# Side-chain substitutions in a minibinder against a colicin immunity protein

The target is a colicin immunity protein from Escherichia, one of the proteins that protect bacteria from colicin toxins. Its binding site here is mostly helical, bordered by a short strand and loops that include the C-terminus.

Target sequence: MEQVNKFTDMIASFILTFRSTDDFDNELISTLYKTLEDIQILYCDTNVIDKEIAYGLFVLHDNLRGAILSWTNEDKILISEISSRIDRYIEKIFLS

Starting minibinder, 86 residues: SYITKEEARLRFKVLKLLYTDGDEEIEAMSPEEANEAARLAGILERGGIEALRRIVTVEPLPLSAEEAKELARENLARYRAKRAAQ

The predicted pose of the binder on its target:
Amino acid sequence: MEQVNKFTDMIASFILTFRSTDDFDNELISTLYKTLEDIQILYCDTNVIDKEIAYGLFVLHDNLRGAILSWTNEDKILISEISSRIDRYIEKIFLS
Amino acid sequence: SYITKEEARLRFKVLKLLYTDGDEEIEAMSPEEANEAARLAGILERGGIEALRRIVTVEPLPLSAEEAKELARENLARYRAKRAAQ
Repeated sequence: MEQVNKFTDMIASFILTFRSTDDFDNELISTLYKTLEDIQILYCDTNVIDKEIAYGLFVLHDNLRGAILSWTNEDKILISEISSRIDRYIEKIFLS
Repeated sequence: SYITKEEARLRFKVLKLLYTDGDEEIEAMSPEEANEAARLAGILERGGIEALRRIVTVEPLPLSAEEAKELARENLARYRAKRAAQ
């Protein structure tokens, strides 16, 4: 589905950019949050979700938690806050 | 190709356990949850997160709740040890 590919491409793009830079800009983070909100809206009335979207969300979580283990102390505070917020979005997607 | 939200929540719960002690969360699981968590942790241990991409919901062999919780802990511990060696 075209919309599913849009969502999975956005998640993958965030992960690739995140892995290739040490820096988060506000626009990139805001775009990801908007994408997560749109996914929640798309699936809010169903008890299923596309497997590729779910897999993308699993990989997103894993990359952020892995970064917390490997980054400097200053970056750990920032990445921990971002990771926690992303986890809350993911939980909301799977809960509703 | 779809996954139920119930299954997605459980897989996400198992992934979160990789980065925590997780003992209280595992103890709180129902027998059904514990069996699936043991299976998912085993899949993660053998094939990493990429292996989760291709699985569908499969009825695991039933273990007692206590056996399933112990297997889940063992599989997670082995996976954490493999990641730490990276």

All structures and binding effects below came from computational prediction, and none was measured in a lab. Each round modified the best design so far, called the baseline, and was judged against it.

## Round 1: L15K

Binder L15, in helix 1, packed against target F58. The lysine variant was a drop, predicted to bind far worse. It had no reliable pose, plausibly because a charged amine is a poor replacement for leucine against an aromatic ring.

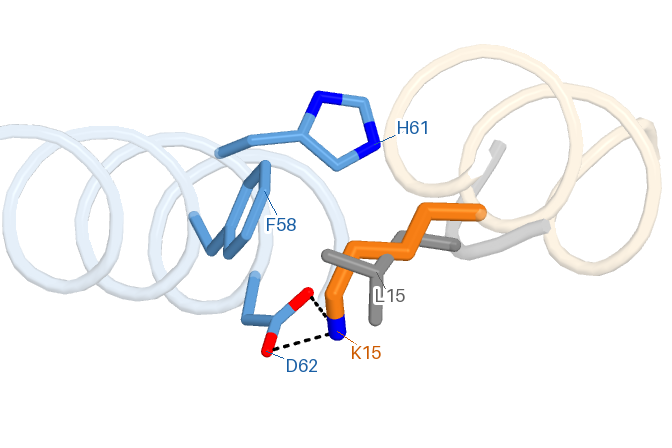
L15K near target F58, H61 and D62, with the old side chain gray, the new one orange and target residues blue. These views use one predicted model apiece and draw its polar contacts as dashes; the discussion ignores those that don't recur across predictions.

## Round 2: F12V

Binder F12, also in helix 1, touched target F58, H61, D87, I90, E91 and F94. After F12V, predicted affinity fell far below the baseline. Valine reached only F58 and F94, and binder R9 stopped packing on F94. The smaller side chain probably left this broad pocket underfilled.

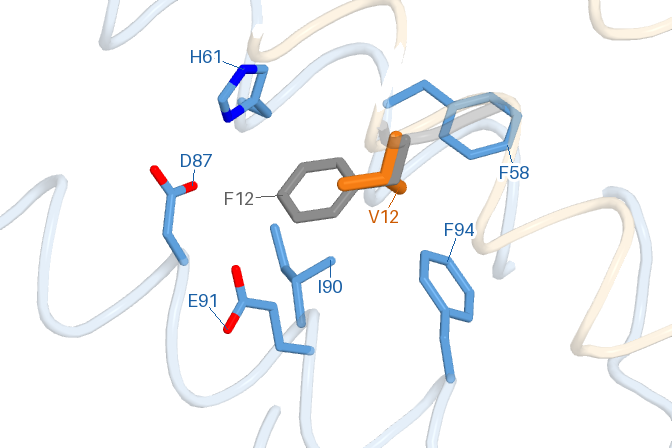
F12V among target F58, H61, D87, I90, E91 and F94.

## Round 3: K5W

Binder K5, early in helix 1, hydrogen-bonded to the backbone of target Y43, T46 and S96 and packed against those residues, N47 and F94. With tryptophan, the modelled hold on the target was weaker. Most packing and a backbone-to-backbone bond with N47 survived, but the side-chain hydrogen bonds disappeared. An indole presumably could not serve several carbonyls as lysine's amine can.

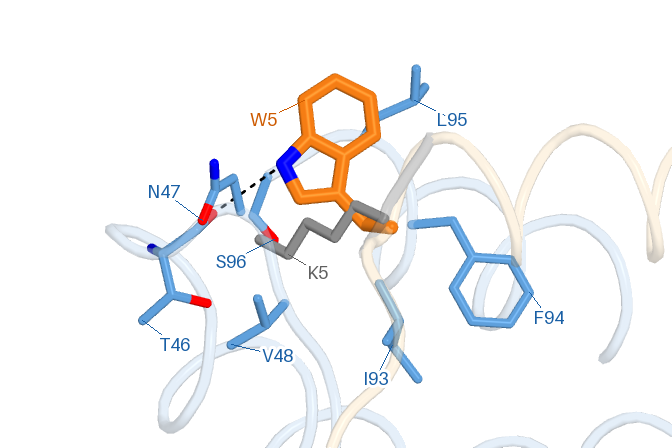
K5W beside target T46, N47, F94 and S96.

## Round 4: A8H and I49R

Binder A8, in helix 1, rested on target F94, while binder I49, in helix 4, contacted target F58, V59 and D62. For this pair, the predicted binding verdict was strongly unfavorable. No dependable pose emerged. Both substitutions put larger, polar groups against hydrophobic surface, so either could have been responsible.

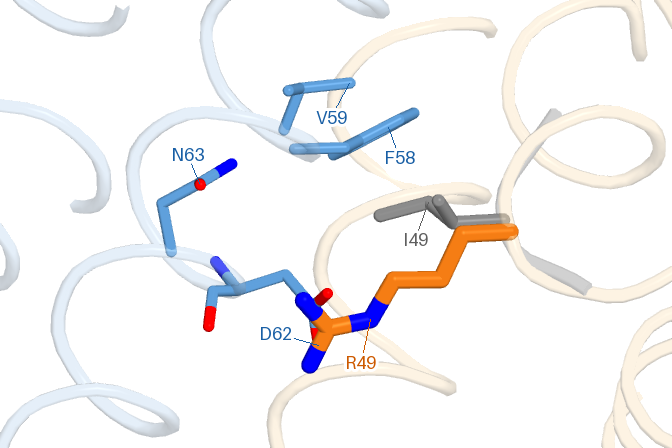
I49R overlaid on the earlier pose, near target F58, V59 and D62.

## Round 5: R11M

Binder R11, in helix 1, lay against target F58. The methionine variant's predicted engagement remained steady. Methionine kept that contact, although binder F12 lost its own with F58. This suggested that arginine's hydrocarbon stem mattered more than its charge.

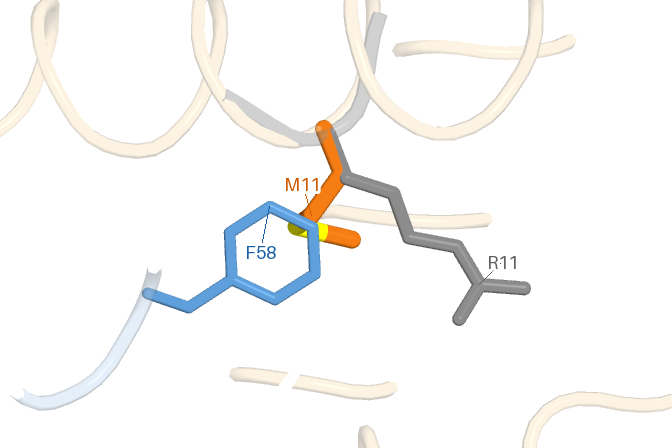
R11M next to target F58.

## Round 6: I3R and K5L

Binder I3, in the N-terminal strand, paired its backbone with target I49 and packed on target I49 and K51, while binder K5 bonded to the target's backbone. The double variant was a drop, with far worse binding predicted. Its placement was uncertain. Arginine may have been repelled by K51, and leucine lacks the amine, but these effects were not separated.

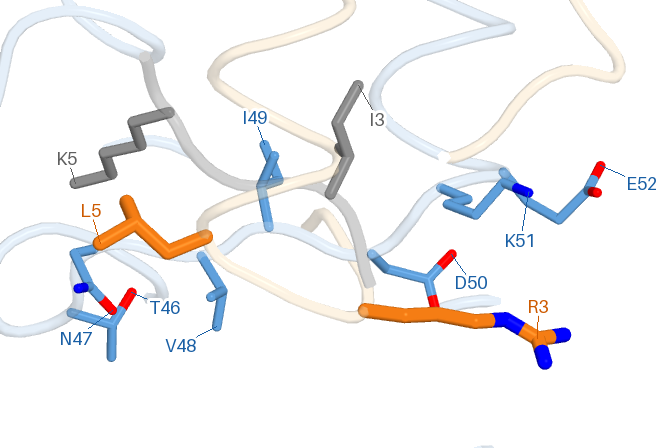
I3R and K5L overlaid on the earlier pose, along target T46 to E52.

## Round 7: R9Y

Binder R9, in helix 1, packed on target F94 and L95 and hydrogen-bonded to the F94 backbone. After R9Y, predicted affinity was on par with the baseline. Tyrosine kept the packing without the hydrogen bond, so that bond appeared dispensable.

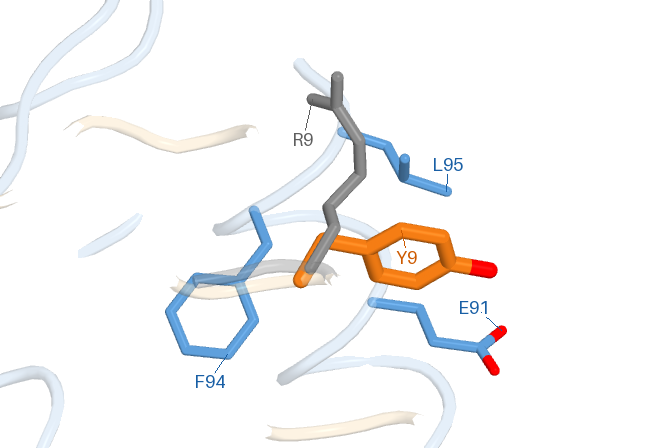
R9Y near target E91, F94 and L95.

## Round 8: A8M and R9I

Binder A8 and R9 both touched target F94, with R9 also reaching L95. In this variant, the computed hold was weaker. Methionine extended to target A54 and F58, while isoleucine kept the packing on F94 and L95 but lost the hydrogen bond. The added contacts brought no net benefit, and neither substitution could be blamed individually.

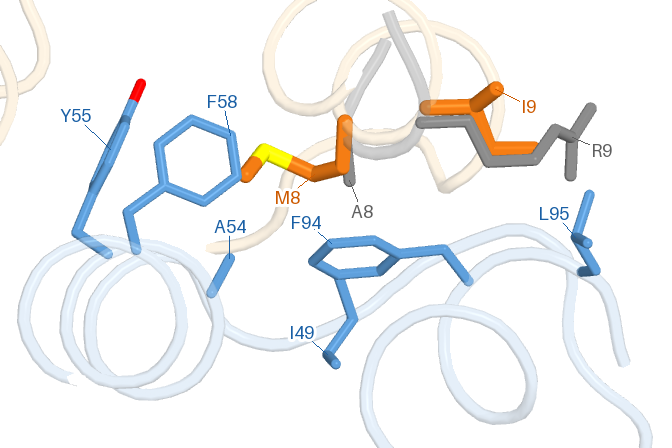
A8M and R9I with target A54, F58, F94 and L95.

## Round 9: K5S

Binder K5 reached the backbone of target Y43, T46 and S96. With serine there, the predicted verdict was strongly unfavorable. The complex could not be placed confidently. Serine can donate a hydrogen bond, but was probably too short to reach those carbonyls.

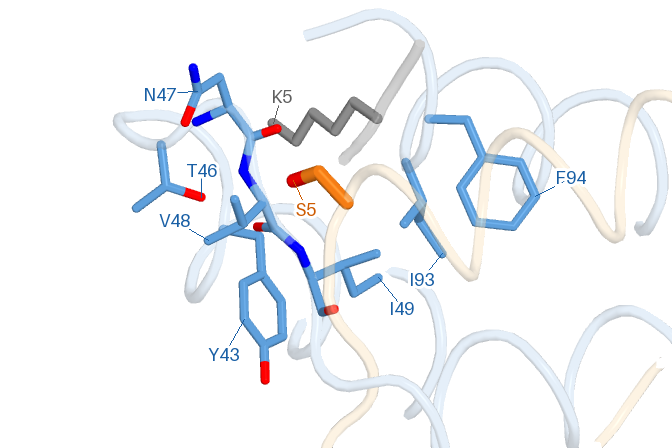
K5S overlaid on the earlier pose, near target Y43, T46, N47 and F94.

## Round 10: Y19I

Binder Y19, in helix 1, hydrogen-bonded to target D62 and packed on R65 and L69. The isoleucine variant's modelled engagement faded. Isoleucine touched target H61 and R65 but missed D62 and L69. Binder Y79 and R83 gained hydrogen bonds to D62, which apparently did not make up for tyrosine's hydroxyl and reach.

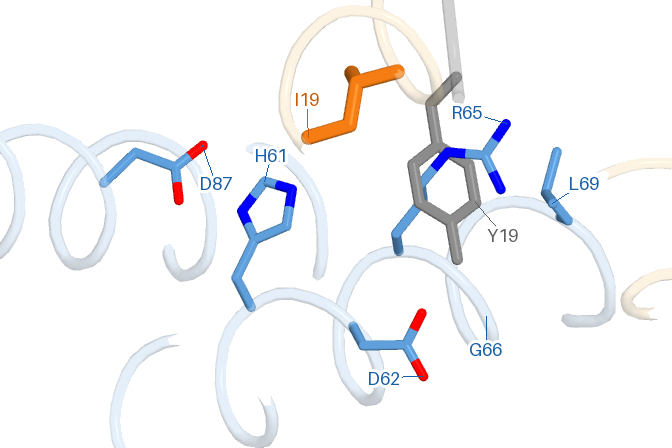
Y19I near target H61, D62, R65 and L69.

## Round 11: K5D and I55L

Binder K5 donated hydrogen bonds to the target's backbone, whereas binder I55, in a loop, only grazed target K51. This variant was a drop, expected to bind far worse. It gave no trustworthy pose. Aspartate, short and negative, should suit carbonyl oxygens poorly and was the likelier cause, though it was not tested alone.

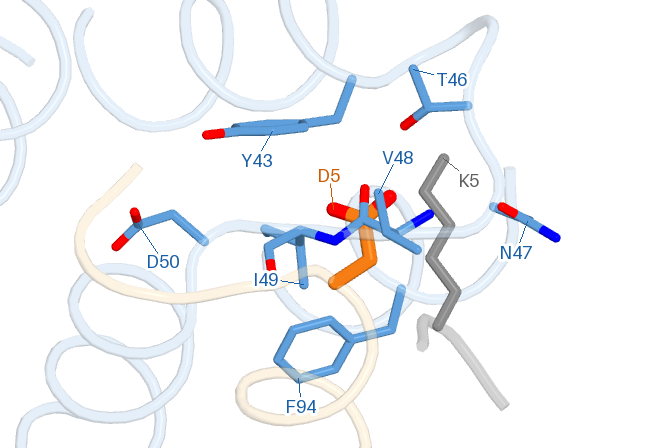
K5D overlaid on the earlier pose, near target Y43, T46, N47 and F94.

## Round 12: I3A

Binder I3 sat against target I49 and K51. After I3A, the prediction was a large loss in affinity, with no well-defined pose. Alanine can make the same backbone bond, so the strand pairing probably also needed a substantial hydrophobic side chain.

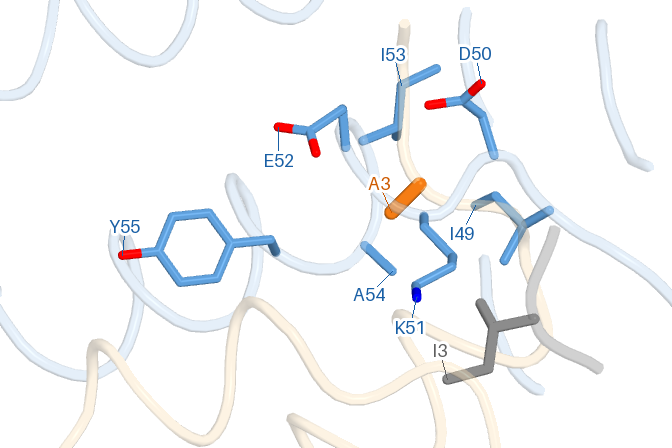
I3A overlaid on the earlier pose, beside target I49, K51 and A54.

## Round 13: K5Y

Binder K5 lay between the target's T46 loop and C-terminus. With tyrosine, the predicted hold was much weaker, and the pose was unreliable. A rigid phenol presumably could not mimic a flexible, charged donor. The contacts did not explain why tryptophan had suffered less.

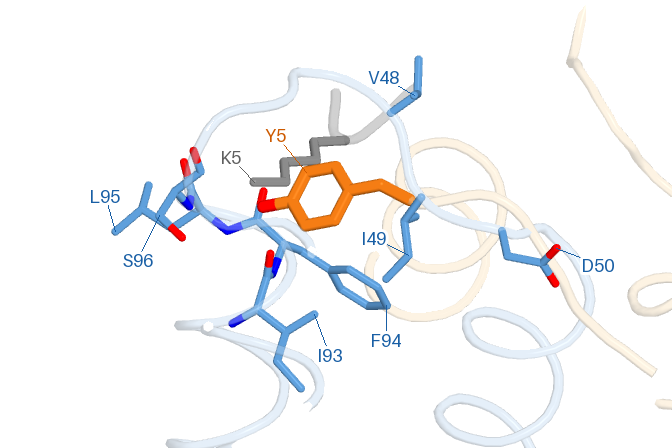
K5Y overlaid on the earlier pose, near target V48, F94 and S96.

## Round 14: I3L

Binder I3 combined strand pairing with packing on target I49 and K51. For leucine, the computed verdict was neutral. It kept the backbone bond and the K51 contact, and packed on target F58 in place of I49. Given the alanine result, hydrophobic bulk seemed more important than exact branching.

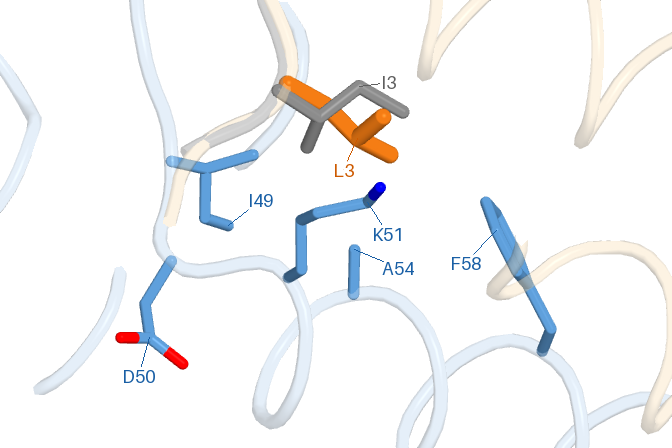
I3L near target I49, K51 and F58.

## Round 15: K82A

Binder K82, in helix 5, had no lasting contact with the target. The alanine variant's predicted engagement held steady. Alanine made no contact either, consistent with a position outside the interface.

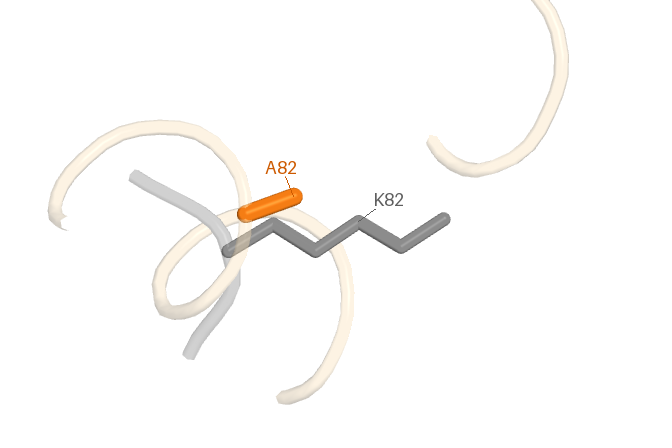
K82A, with no target residue close enough to draw.

## Round 16: E6K

Binder E6, in helix 1, made no stable target contact. The lysine variant was a keeper, predicted to bind better, and became the baseline. Lysine made no stable contact either, and binder F12 lost its packing on target F58, so contacts did not explain the gain. Longer-range attraction to the acidic target was one possibility.

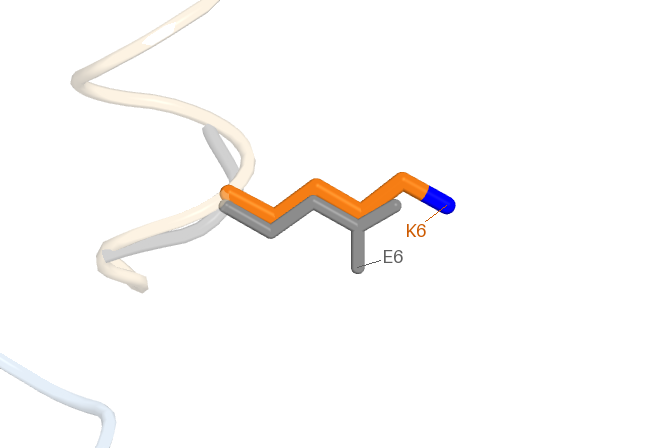
E6K, with no target residue near enough to show.

## Round 17: E27R and V56F

Neither binder E27, in helix 2, nor binder V56, in a loop, consistently touched the target. After both substitutions, predicted affinity fell below the new baseline. Arginine stayed out of contact, phenylalanine packed on target K51, and binder F12 regained target F58. These additions did not account for the loss, which could have come from either substitution.

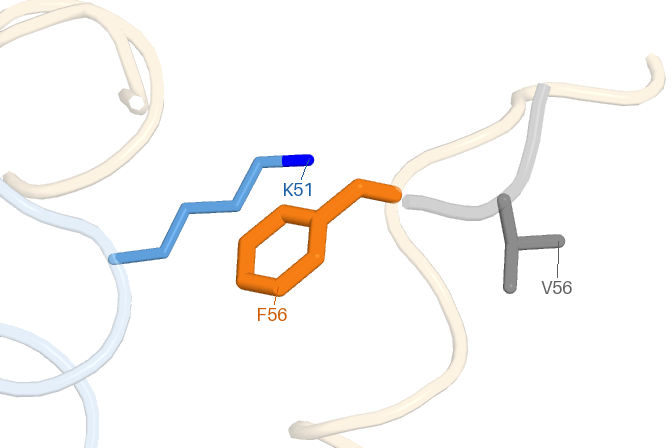
V56F beside target K51.

## Round 18: L18A and E70A

Binder L18, in helix 1, just brushed target D62, and binder E70, in helix 5, had no persistent contact. In the double alanine variant, the predicted hold was much stronger, making it the next baseline.

Neither alanine steadily touched the target. However, binder R11 gained a hydrogen bond to target Y55, binder I49 packed on Y55, and binder F12 recovered target F58. Trimming L18 may have let the helices settle, and removing E70's charge may have reduced repulsion, but their contributions were not isolated.

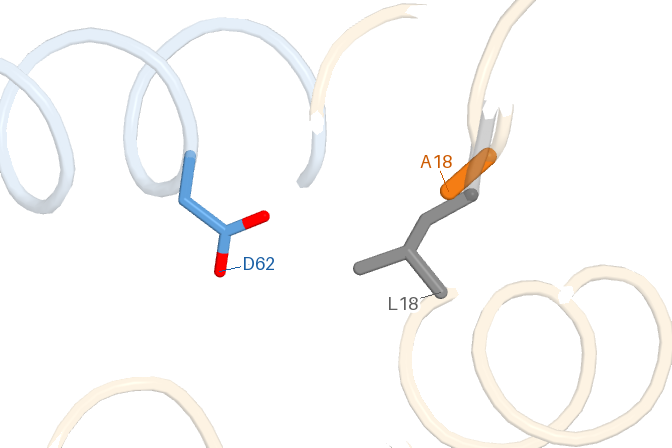
L18A near target D62.

## Round 19: R11Q

Binder R11 now hydrogen-bonded to target Y55 as well as packing on F58. For glutamine, the predicted verdict was neutral, so arginine stayed. Glutamine retained F58 but lost the hydrogen bond, and binder L52 stopped packing on Y55. As with methionine, contact with F58 appeared sufficient.

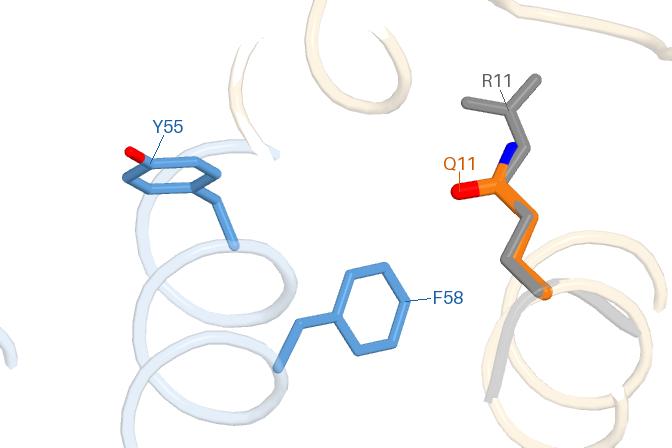
R11Q near target Y55 and F58.

## The final design and what the target wants

The best design carried E6K, L18A and E70A. It had a confidently modelled interface and was predicted to bind far better than the start.

Final sequence: SYITKKEARLRFKVLKLAYTDGDEEIEAMSPEEANEAARLAGILERGGIEALRRIVTVEPLPLSAEEAKALARENLARYRAKRAAQ

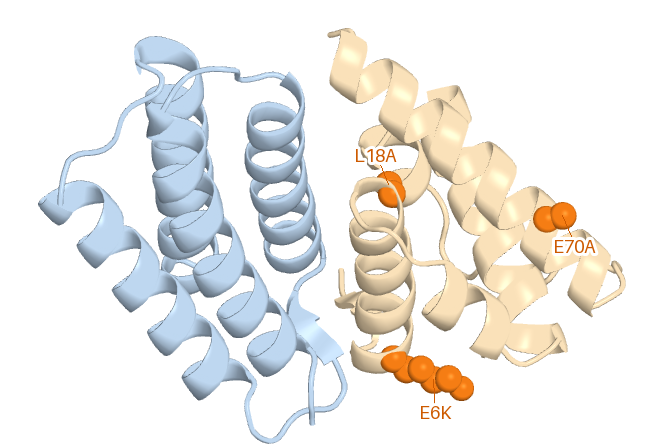
The final complex, with the target pale blue, the binder pale orange and the substituted side chains as orange spheres.

The predictions favored a hydrophobic core against target F58 and F94, with a large aromatic at binder position 12 and leucine at 15. At one edge, they favored a strand paired with target I49, carrying isoleucine or leucine at binder position 3, and lysine at 5 to reach the backbone carbonyls. At the other, they favored tyrosine at binder position 19, bonding to target D62.

Binder positions 9 and 11 tolerated other side chains that preserved packing. Binder A8 and I49 were changed only in pairs, all predicted to bind worse, so keeping them is the cautious choice. The changes to avoid were shrinking positions 3 or 12, putting lysine at 15, and replacing K5 or Y19. The predicted gains came from outside the main contacts, through lysine at 6 and the alanine pair at 18 and 70.